Supplementary Note: Sequence variants of a two-helix minibinder against a ChrR-like cupin domain-containing protein

The target is a ChrR-like cupin domain-containing protein from an unclassified member of Candidatus Rokubacteria; the sequence used may be one domain of it. The binder is a minibinder of 73 residues.

Target sequence: MTDTPPSLFVDVAGRPWQERRPGIHWKVLWEEGDRRAVLMRYAPGAAIPRHRHLGDEQIFVLEGSVTDDTGTCTRGNYARRPPGCVHAVVSPGGALVLAIMTGGTEPVETVARDARHR

Starting binder sequence: MTEKEKLFKKYEKILIDIGMSNAYVYDNLLEKFKDDPEDFEFFEEVMKIFKKMLEFYNKKRKKVKKEIEEEKQ

All structures and binding outcomes described here are the output of a structure prediction model, and none has been measured. Cupins are compact β-barrel proteins. The site lies on strands and loops of the target and is rich in proline, glycine and small nonpolar residues, with an arginine, Arg21, at one edge. In the starting model, helix 1 of the binder supplies most of the contacts. Its Glu12, Leu15 and Ile16 meet target Pro92, and Ile16 also touches Val90. Met20 rests against target Ala88, and Ala23 lies against Ala47 and Pro49 while its backbone hydrogen-bonds to Arg21. Tyr26 contacts target Pro22, and Asp27 forms a salt bridge with Arg21. Helix 2 adds Leu54 against target Gly45, Asn58 against Pro44 and Arg61 against Gly93.

Each variant below is built on the running best, which at first is the starting design, and replaces it only if it is predicted to bind better.

1. The first variant carries K48E and E71D, both on helix 2. If these mutations were made, binding of this binder to the target would probably be untouched. Neither Lys48 nor Glu71 has a steady target contact, and neither do their replacements. K48E reverses a charge and E71D only shortens an acid, yet with no target residue nearby there is probably little for either to alter. The starting design remains the running best.

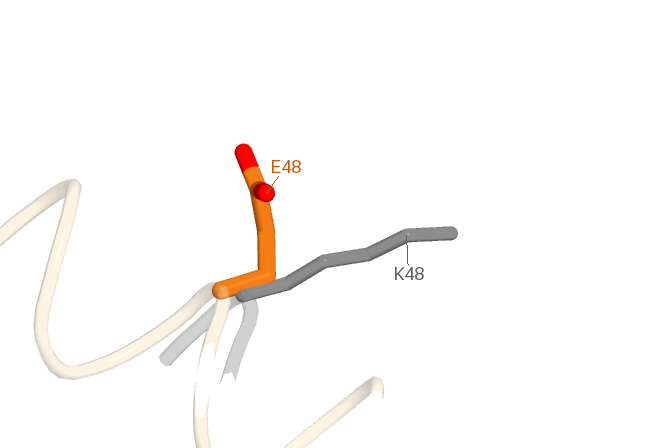
Close-up of K48E, with the old side chain in gray, the new one in orange and the target in blue; no target residue is close enough to be drawn. Each close-up shows one of several predicted models, with close polar atoms joined by dashes; the text counts only contacts that most of the models share.

2. The second variant combines E12D on helix 1 with N58L on helix 2. In this model, the pair appears to leave the binder worse at binding the target. The direct contacts survive: Asp12 still meets target Pro92, as Glu12 does, and Leu58 still meets Pro44, as Asn58 does. What disappears is the contact between the binder's Arg61 and target Gly93. Replacing polar Asn58 with a greasy side chain may disturb this end of helix 2, but the two mutations are not separated. The running best is unchanged.

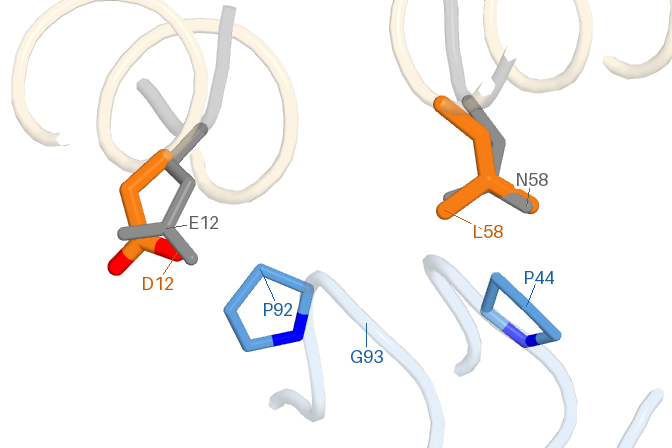
Close-up of N58L and E12D, with target residues Pro44, Pro92 and Gly93.

3. This variant carries K10E and M20F, both on helix 1. For the binder carrying them, the association with the target is predicted to be favored over the running best. Position 10 has no steady target contact before or after. Met20 touches only target Ala88, whereas Phe20 reaches Ala47, Ala88, Val89 and Val90. A large aromatic ring suits a nonpolar patch like this one, so M20F is the likelier source of the gain, although K10E is not tested apart from it. Both mutations are carried forward.

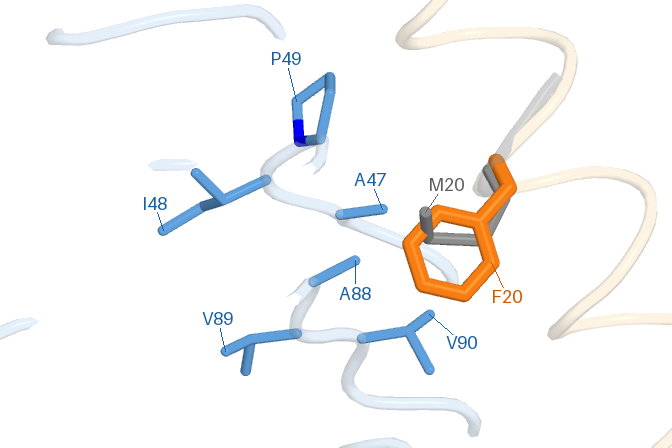
Close-up of M20F, with target residues Ala47, Ile48, Pro49, Ala88, Val89 and Val90.

4. This variant adds N22R on helix 1 and E71D on helix 2. Carrying both, the binder is probably a stronger binder than the running best. Asn22 makes only a marginal contact with target Pro22. Arg22 lies firmly against that proline, and its side chain hydrogen-bonds to the proline's backbone. Asp71, like Glu71, touches nothing on the target, and E71D already appeared in the first variant without a predicted effect. The longer, hydrogen-bonding arginine is therefore the probable cause. Both mutations are carried forward.

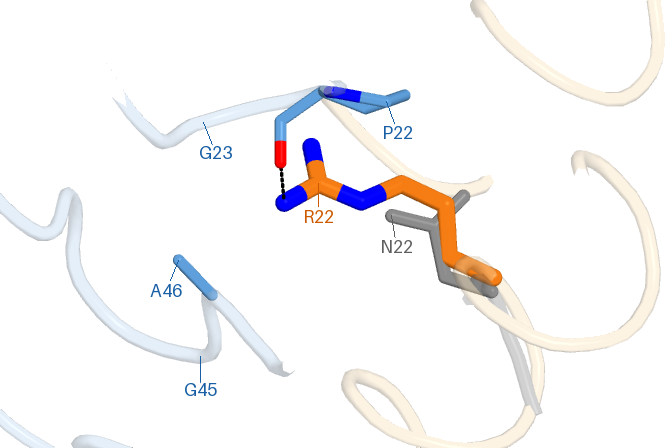
Close-up of N22R, with target residues Pro22, Gly23, Gly45 and Ala46.

5. Here R22Q and A23L change neighboring residues on helix 1. If both were made, binding of this binder to the target would probably be severely compromised. Gln22 loses the hydrogen bond and the contact with target Pro22 that Arg22 makes, and has only a marginal contact with Gly45. Leu23 keeps Ala23's contacts with Ala47 and Pro49. On helix 2, Met47 also loses its contact with Pro22. The shorter glutamine probably cannot replace the arginine, but the bulk added at position 23 may contribute too. The running best stands.

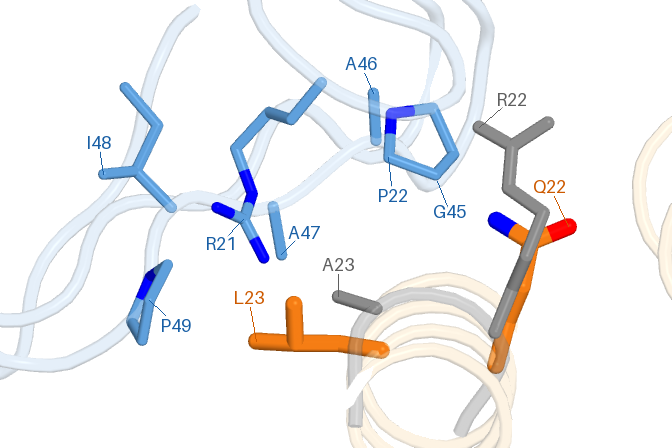
Close-up of A23L and R22Q, with target residues Arg21, Pro22, Gly45, Ala46, Ala47, Ile48 and Pro49.

6. This variant pairs L15F with I16M on helix 1. In this model, the two mutations appear to leave the binder worse at binding the target. Phe15 keeps Leu15's contact with target Pro92 and adds Pro44 and Gly45. Met16 retains Ile16's contacts with Val90 and Pro92, and Tyr26 gains one with Arg21. In exchange, Met47 loses Pro22 and Asn58 loses Pro44. The bulkier ring at position 15 may crowd out contacts made from helix 2, so its own extra contacts bring no net benefit. The running best is kept.

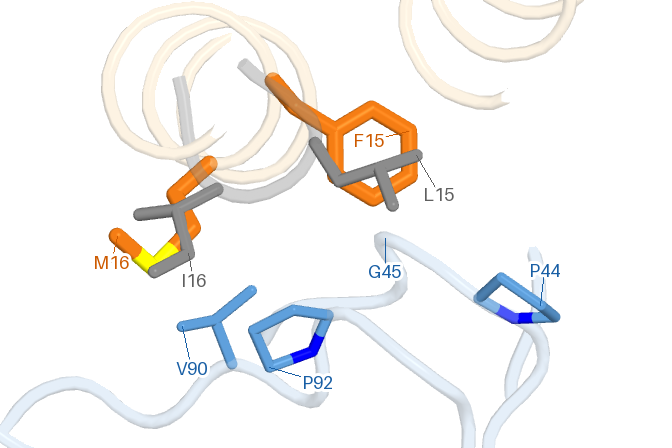
Close-up of L15F and I16M, with target residues Pro44, Gly45, Val90 and Pro92.

7. The mutations here are E12R and A23P, both on helix 1. For the binder carrying them, the association with the target is predicted to be strongly disfavored relative to the running best. In the running best, Glu12 lies against target Pro92 and Ala23 against Ala47 and Pro49. The model finds no placement of the variant that it trusts, so no new contacts can be read. Proline tends to break a helix, which is a plausible reason, though E12R also reverses a charge at the interface. The running best does not change.

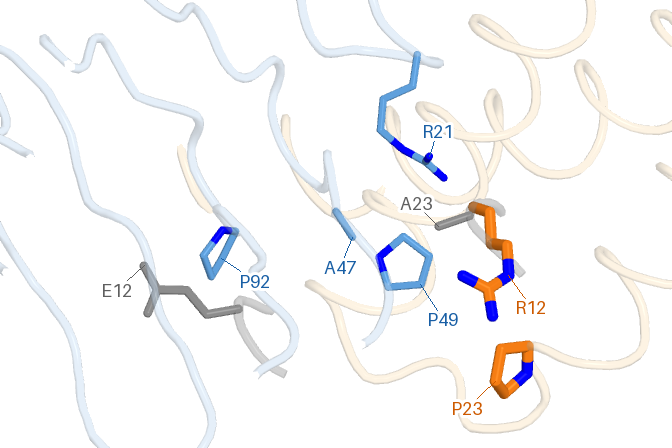
Close-up of A23P and E12R, with the variant laid onto the earlier design's pose and target residues Arg21, Ala47, Pro49 and Pro92.

8. This variant carries R22F on helix 1 and N58S on helix 2. With both in place, the binder is probably a weaker binder than the running best. Phe22 still rests against target Pro22 but cannot form the side-chain hydrogen bond that Arg22 makes to its backbone. Ser58 keeps Asn58's contact with Pro44, while Met47 loses its contact with Pro22. The missing hydrogen bond is a reasonable explanation, but a share from N58S cannot be excluded. The running best carries on unaltered.

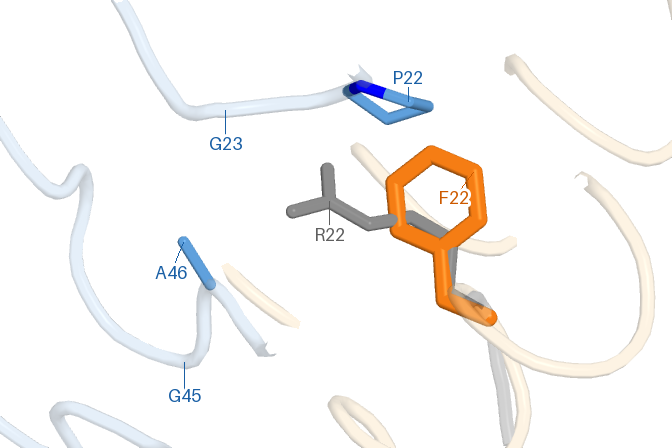
Close-up of R22F, with target residues Pro22, Gly23, Gly45 and Ala46.

9. I16F on helix 1 is made together with E44K on helix 2. If both were made, binding of this binder to the target would probably be badly compromised. Ile16 touches target Val90 and Pro92; Phe16 keeps only Val90. Tyr26 gains a contact with Arg21 and Asp27 one with Pro49, while position 44 stays clear of the target throughout. The larger ring may fit poorly beside Pro92, although the contacts alone hardly account for so large a predicted loss. Neither mutation is retained.

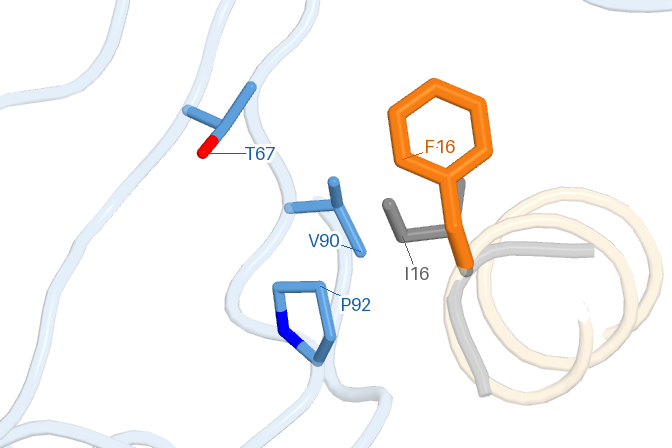
Close-up of I16F, with target residues Thr67, Val90 and Pro92.

10. L15A and A23G both trim side chains on helix 1. In this model, the pair appears to leave the binder far worse at binding the target. In the running best, Leu15 contacts target Pro92, and Ala23 contacts Ala47 and Pro49. The variant has no reliable predicted pose, so its contacts are unknown. Both mutations remove nonpolar surface from the interface, which may explain the result, but they are not separated. The running best holds.

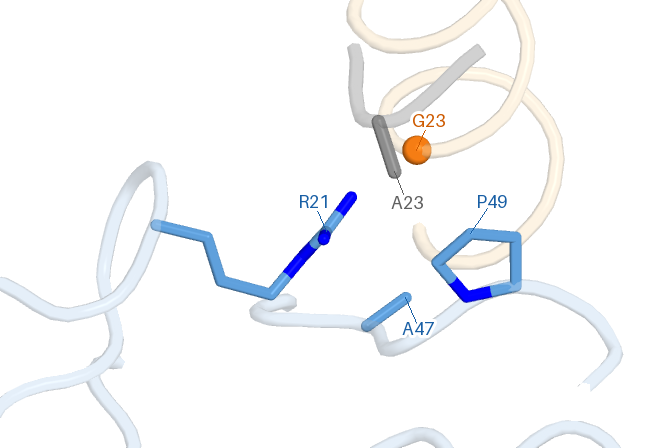
Close-up of A23G, with target residues Arg21, Ala47 and Pro49.

11. This variant joins Y26I on helix 1 to R61E on helix 2. For the binder carrying both, the association with the target is predicted to be heavily disfavored relative to the running best. Tyr26 rests against target Pro22 and Arg61 against Gly93, but the model cannot place the variant with confidence. Isoleucine lacks the aromatic ring that suits a proline, and that loss may matter; the charge reversal at position 61 is an equally open possibility. The running best persists.

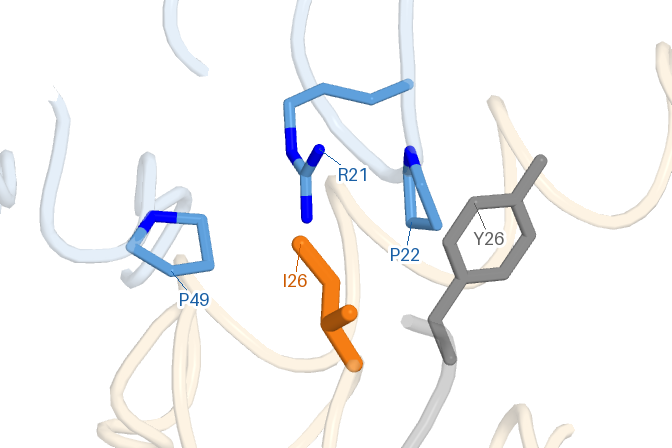
Close-up of Y26I, with the variant laid onto the earlier design's pose and target residues Arg21, Pro22 and Pro49.

12. The mutations are I16E and L29Y, both on helix 1. Carrying them, the binder is probably a stronger binder than the running best. Ile16 touches target Val90 and Pro92. Glu16 keeps both contacts and adds a salt bridge with Arg116. Position 29 has no steady target contact as leucine or as tyrosine. The new pairing of opposite charges is the likely reason, though L29Y is not tested separately. Both mutations are carried forward.

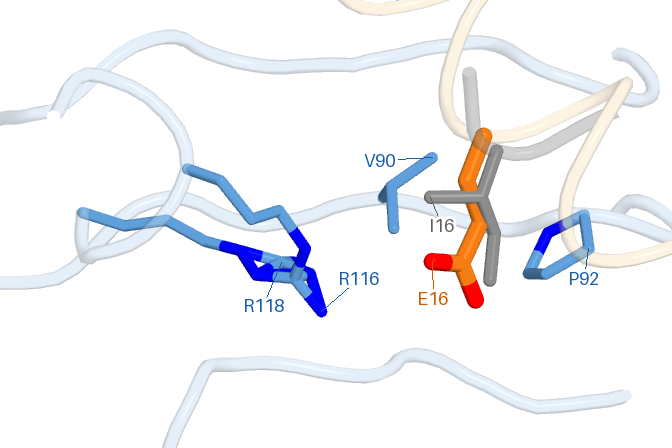
Close-up of I16E, with target residues Val90, Pro92, Arg116 and Arg118.

13. E16D and D27E, both on helix 1, each swap one acid for the other. If both were made, binding of this binder to the target would probably be greatly compromised. Asp16 still touches target Val90 and Pro92 but loses the salt bridge that Glu16 forms with Arg116. Glu27 keeps Asp27's salt bridge with Arg21 and also packs against Arg21 and Pro49. The shorter acid at position 16 probably falls short of Arg116, yet D27E cannot be cleared of blame. The running best is retained.

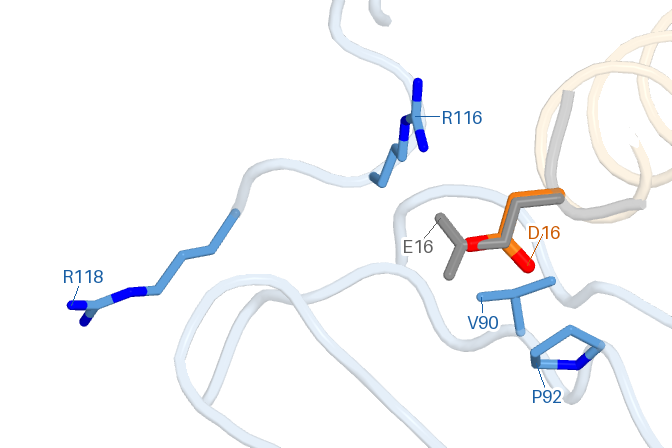
Close-up of E16D, with target residues Val90, Pro92, Arg116 and Arg118.

14. D39K and E44K each turn an acid on helix 2 into a lysine. In this model, the pair appears to leave the binder no better or worse at binding the target. Neither position has a steady target contact before or after mutation. Even two charge reversals seem to matter little at this distance from the target. The running best stays in place.

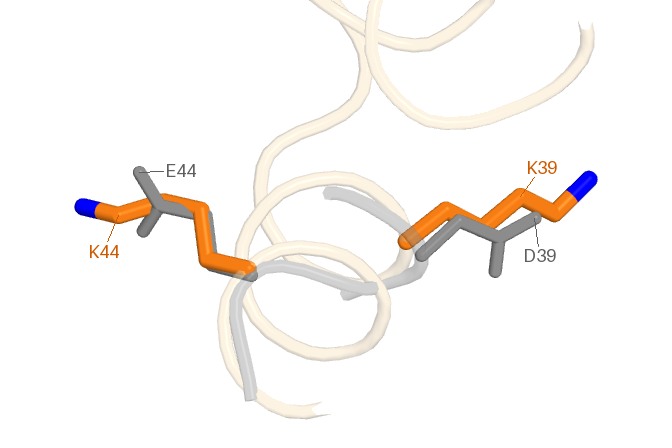
Close-up of D39K and E44K; no target residue is close enough to be drawn.

15. This variant carries D27L on helix 1 and R61L on helix 2. For the binder carrying both, the association with the target is predicted to be very much disfavored relative to the running best. Asp27 forms a salt bridge with target Arg21, and Arg61 rests against Gly93; the variant yields no pose firm enough to show what replaces them. Leucine has no charge to offer Arg21, a likely part of the problem, but R61L may contribute. The running best is as before.

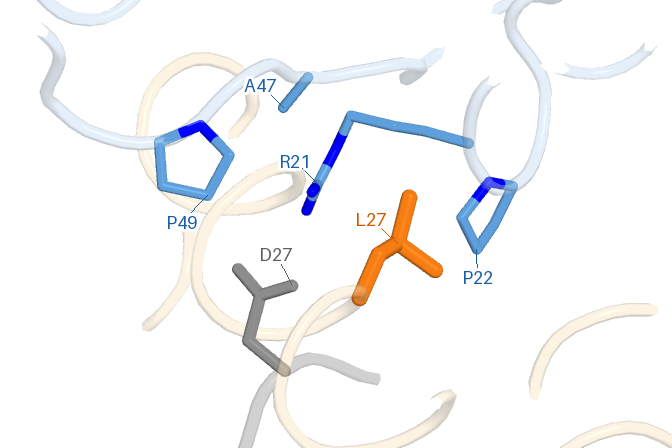
Close-up of D27L, with the variant laid onto the earlier design's pose and target residues Arg21, Pro22, Ala47 and Pro49.

16. L15W on helix 1 is combined with R61L on helix 2. Carrying both, the binder is probably a far weaker binder than the running best. Leu15 contacts target Pro92 and Arg61 contacts Gly93, but the variant's own contacts cannot be read because its pose is uncertain. Tryptophan is much larger than leucine and may not fit at position 15. R61L is again present, so the cause stays unresolved. Neither mutation is kept.

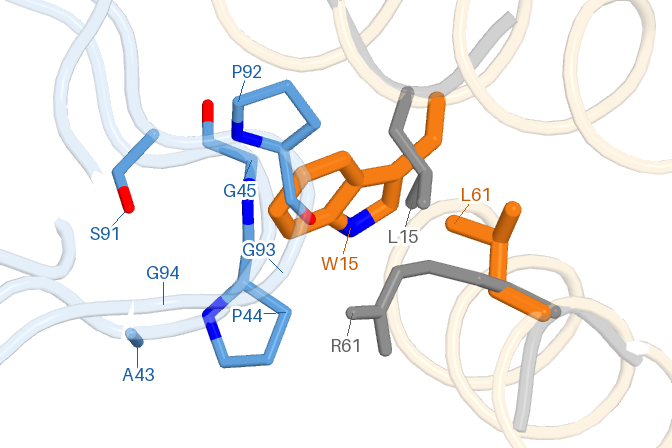
Close-up of L15W and R61L, with the variant laid onto the earlier design's pose and target residues Ala43, Pro44, Gly45, Ser91, Pro92, Gly93 and Gly94.

17. E44K and K62E, both on helix 2, exchange an acid and a base in opposite directions. If both were made, binding of this binder to the target would probably be untouched. Neither residue makes a steady target contact in either form, and the binder's net charge is unchanged, so a neutral prediction is unsurprising. The running best remains.

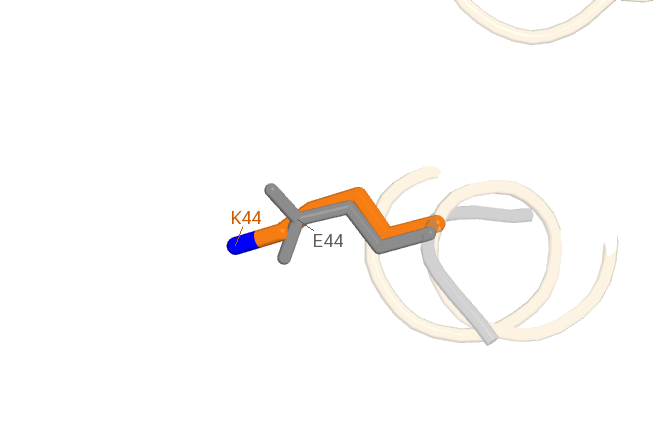
Close-up of E44K; no target residue is close enough to be drawn.

18. This variant carries L15Y and F20M on helix 1. In this model, the two mutations appear to leave the binder far worse at binding the target. Leu15 contacts target Pro92, and Phe20 covers Ala47, Ala88, Val89 and Val90; no dependable pose shows what the variant does instead. F20M gives up the aromatic ring that accompanies an earlier predicted gain, which may explain part of the loss, while L15Y adds bulk and a polar group. The running best is not replaced.

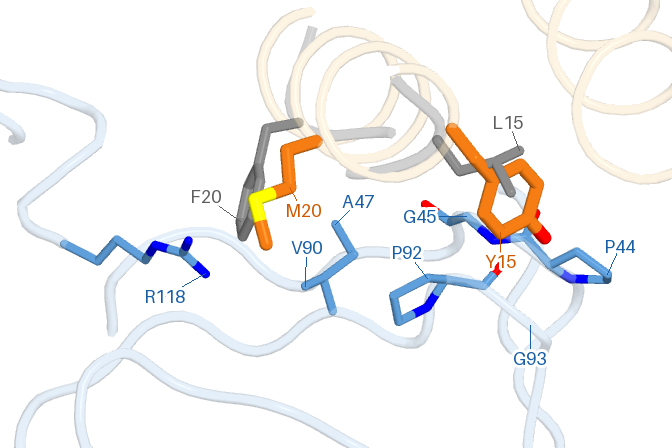
Close-up of F20M and L15Y, with the variant laid onto the earlier design's pose and target residues Pro44, Gly45, Ala47, Val90, Pro92, Gly93 and Arg118.

The overall best is therefore the variant of paragraph 12, which carries K10E, I16E, M20F, N22R, L29Y and E71D. It is predicted to bind far better than the starting design, and its modelled interface is confident.

Final binder sequence: MTEKEKLFKEYEKILEDIGFSRAYVYDNYLEKFKDDPEDFEFFEEVMKIFKKMLEFYNKKRKKVKKEIEEDKQ

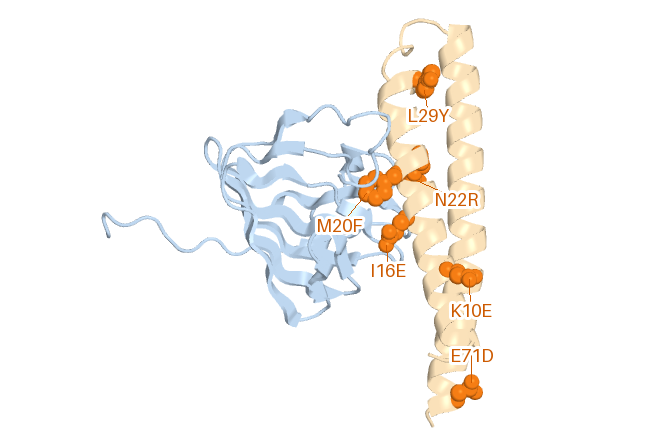
The whole final complex, with the target in pale blue, the binder in pale orange and the side chains that differ from the start as orange spheres.

What this target wants from a binder, as far as these predictions show, is a helix 1 with a distinct job at each contact position. They favor a large aromatic at position 20, where phenylalanine covers target Ala47, Ala88, Val89 and Val90. At position 22 they favor arginine, which both contacts Pro22 and hydrogen-bonds to its backbone; glutamine and phenylalanine both coincide with weaker predicted binding. At position 16 they favor glutamate, long enough to pair with Arg116 while still touching Val90 and Pro92. Aspartate, methionine and phenylalanine all appear in losing variants there.

Other positions look best left alone, with less certainty because their mutations always came in pairs. Leu15 fares poorly as alanine, phenylalanine, tyrosine or tryptophan, which hints at a medium-sized nonpolar side chain against Pro92. Ala23 fares poorly as glycine, leucine or proline, so a small, helix-friendly residue seems preferable. The predictions also favor keeping Tyr26 against Pro22, Asp27 paired with Arg21, and Glu12 against Pro92. On helix 2, Asn58 and Arg61 appear only in losing variants when changed, but no variant isolates either. Met47 is never mutated, though its contact with Pro22 is missing from several weaker variants.

The binder's Lys13 lies near Arg116 in the final model, a meeting of like charges that remains untested. Positions 39, 44, 48, 62 and 71 lie away from the target and tolerate charge changes with no predicted effect, so they offer little to gain. The predictions advise against trading a charged or hydrogen-bonding side chain for a merely greasy one near the target's arginines and Pro22, and against judging a mutation by its number of contacts alone.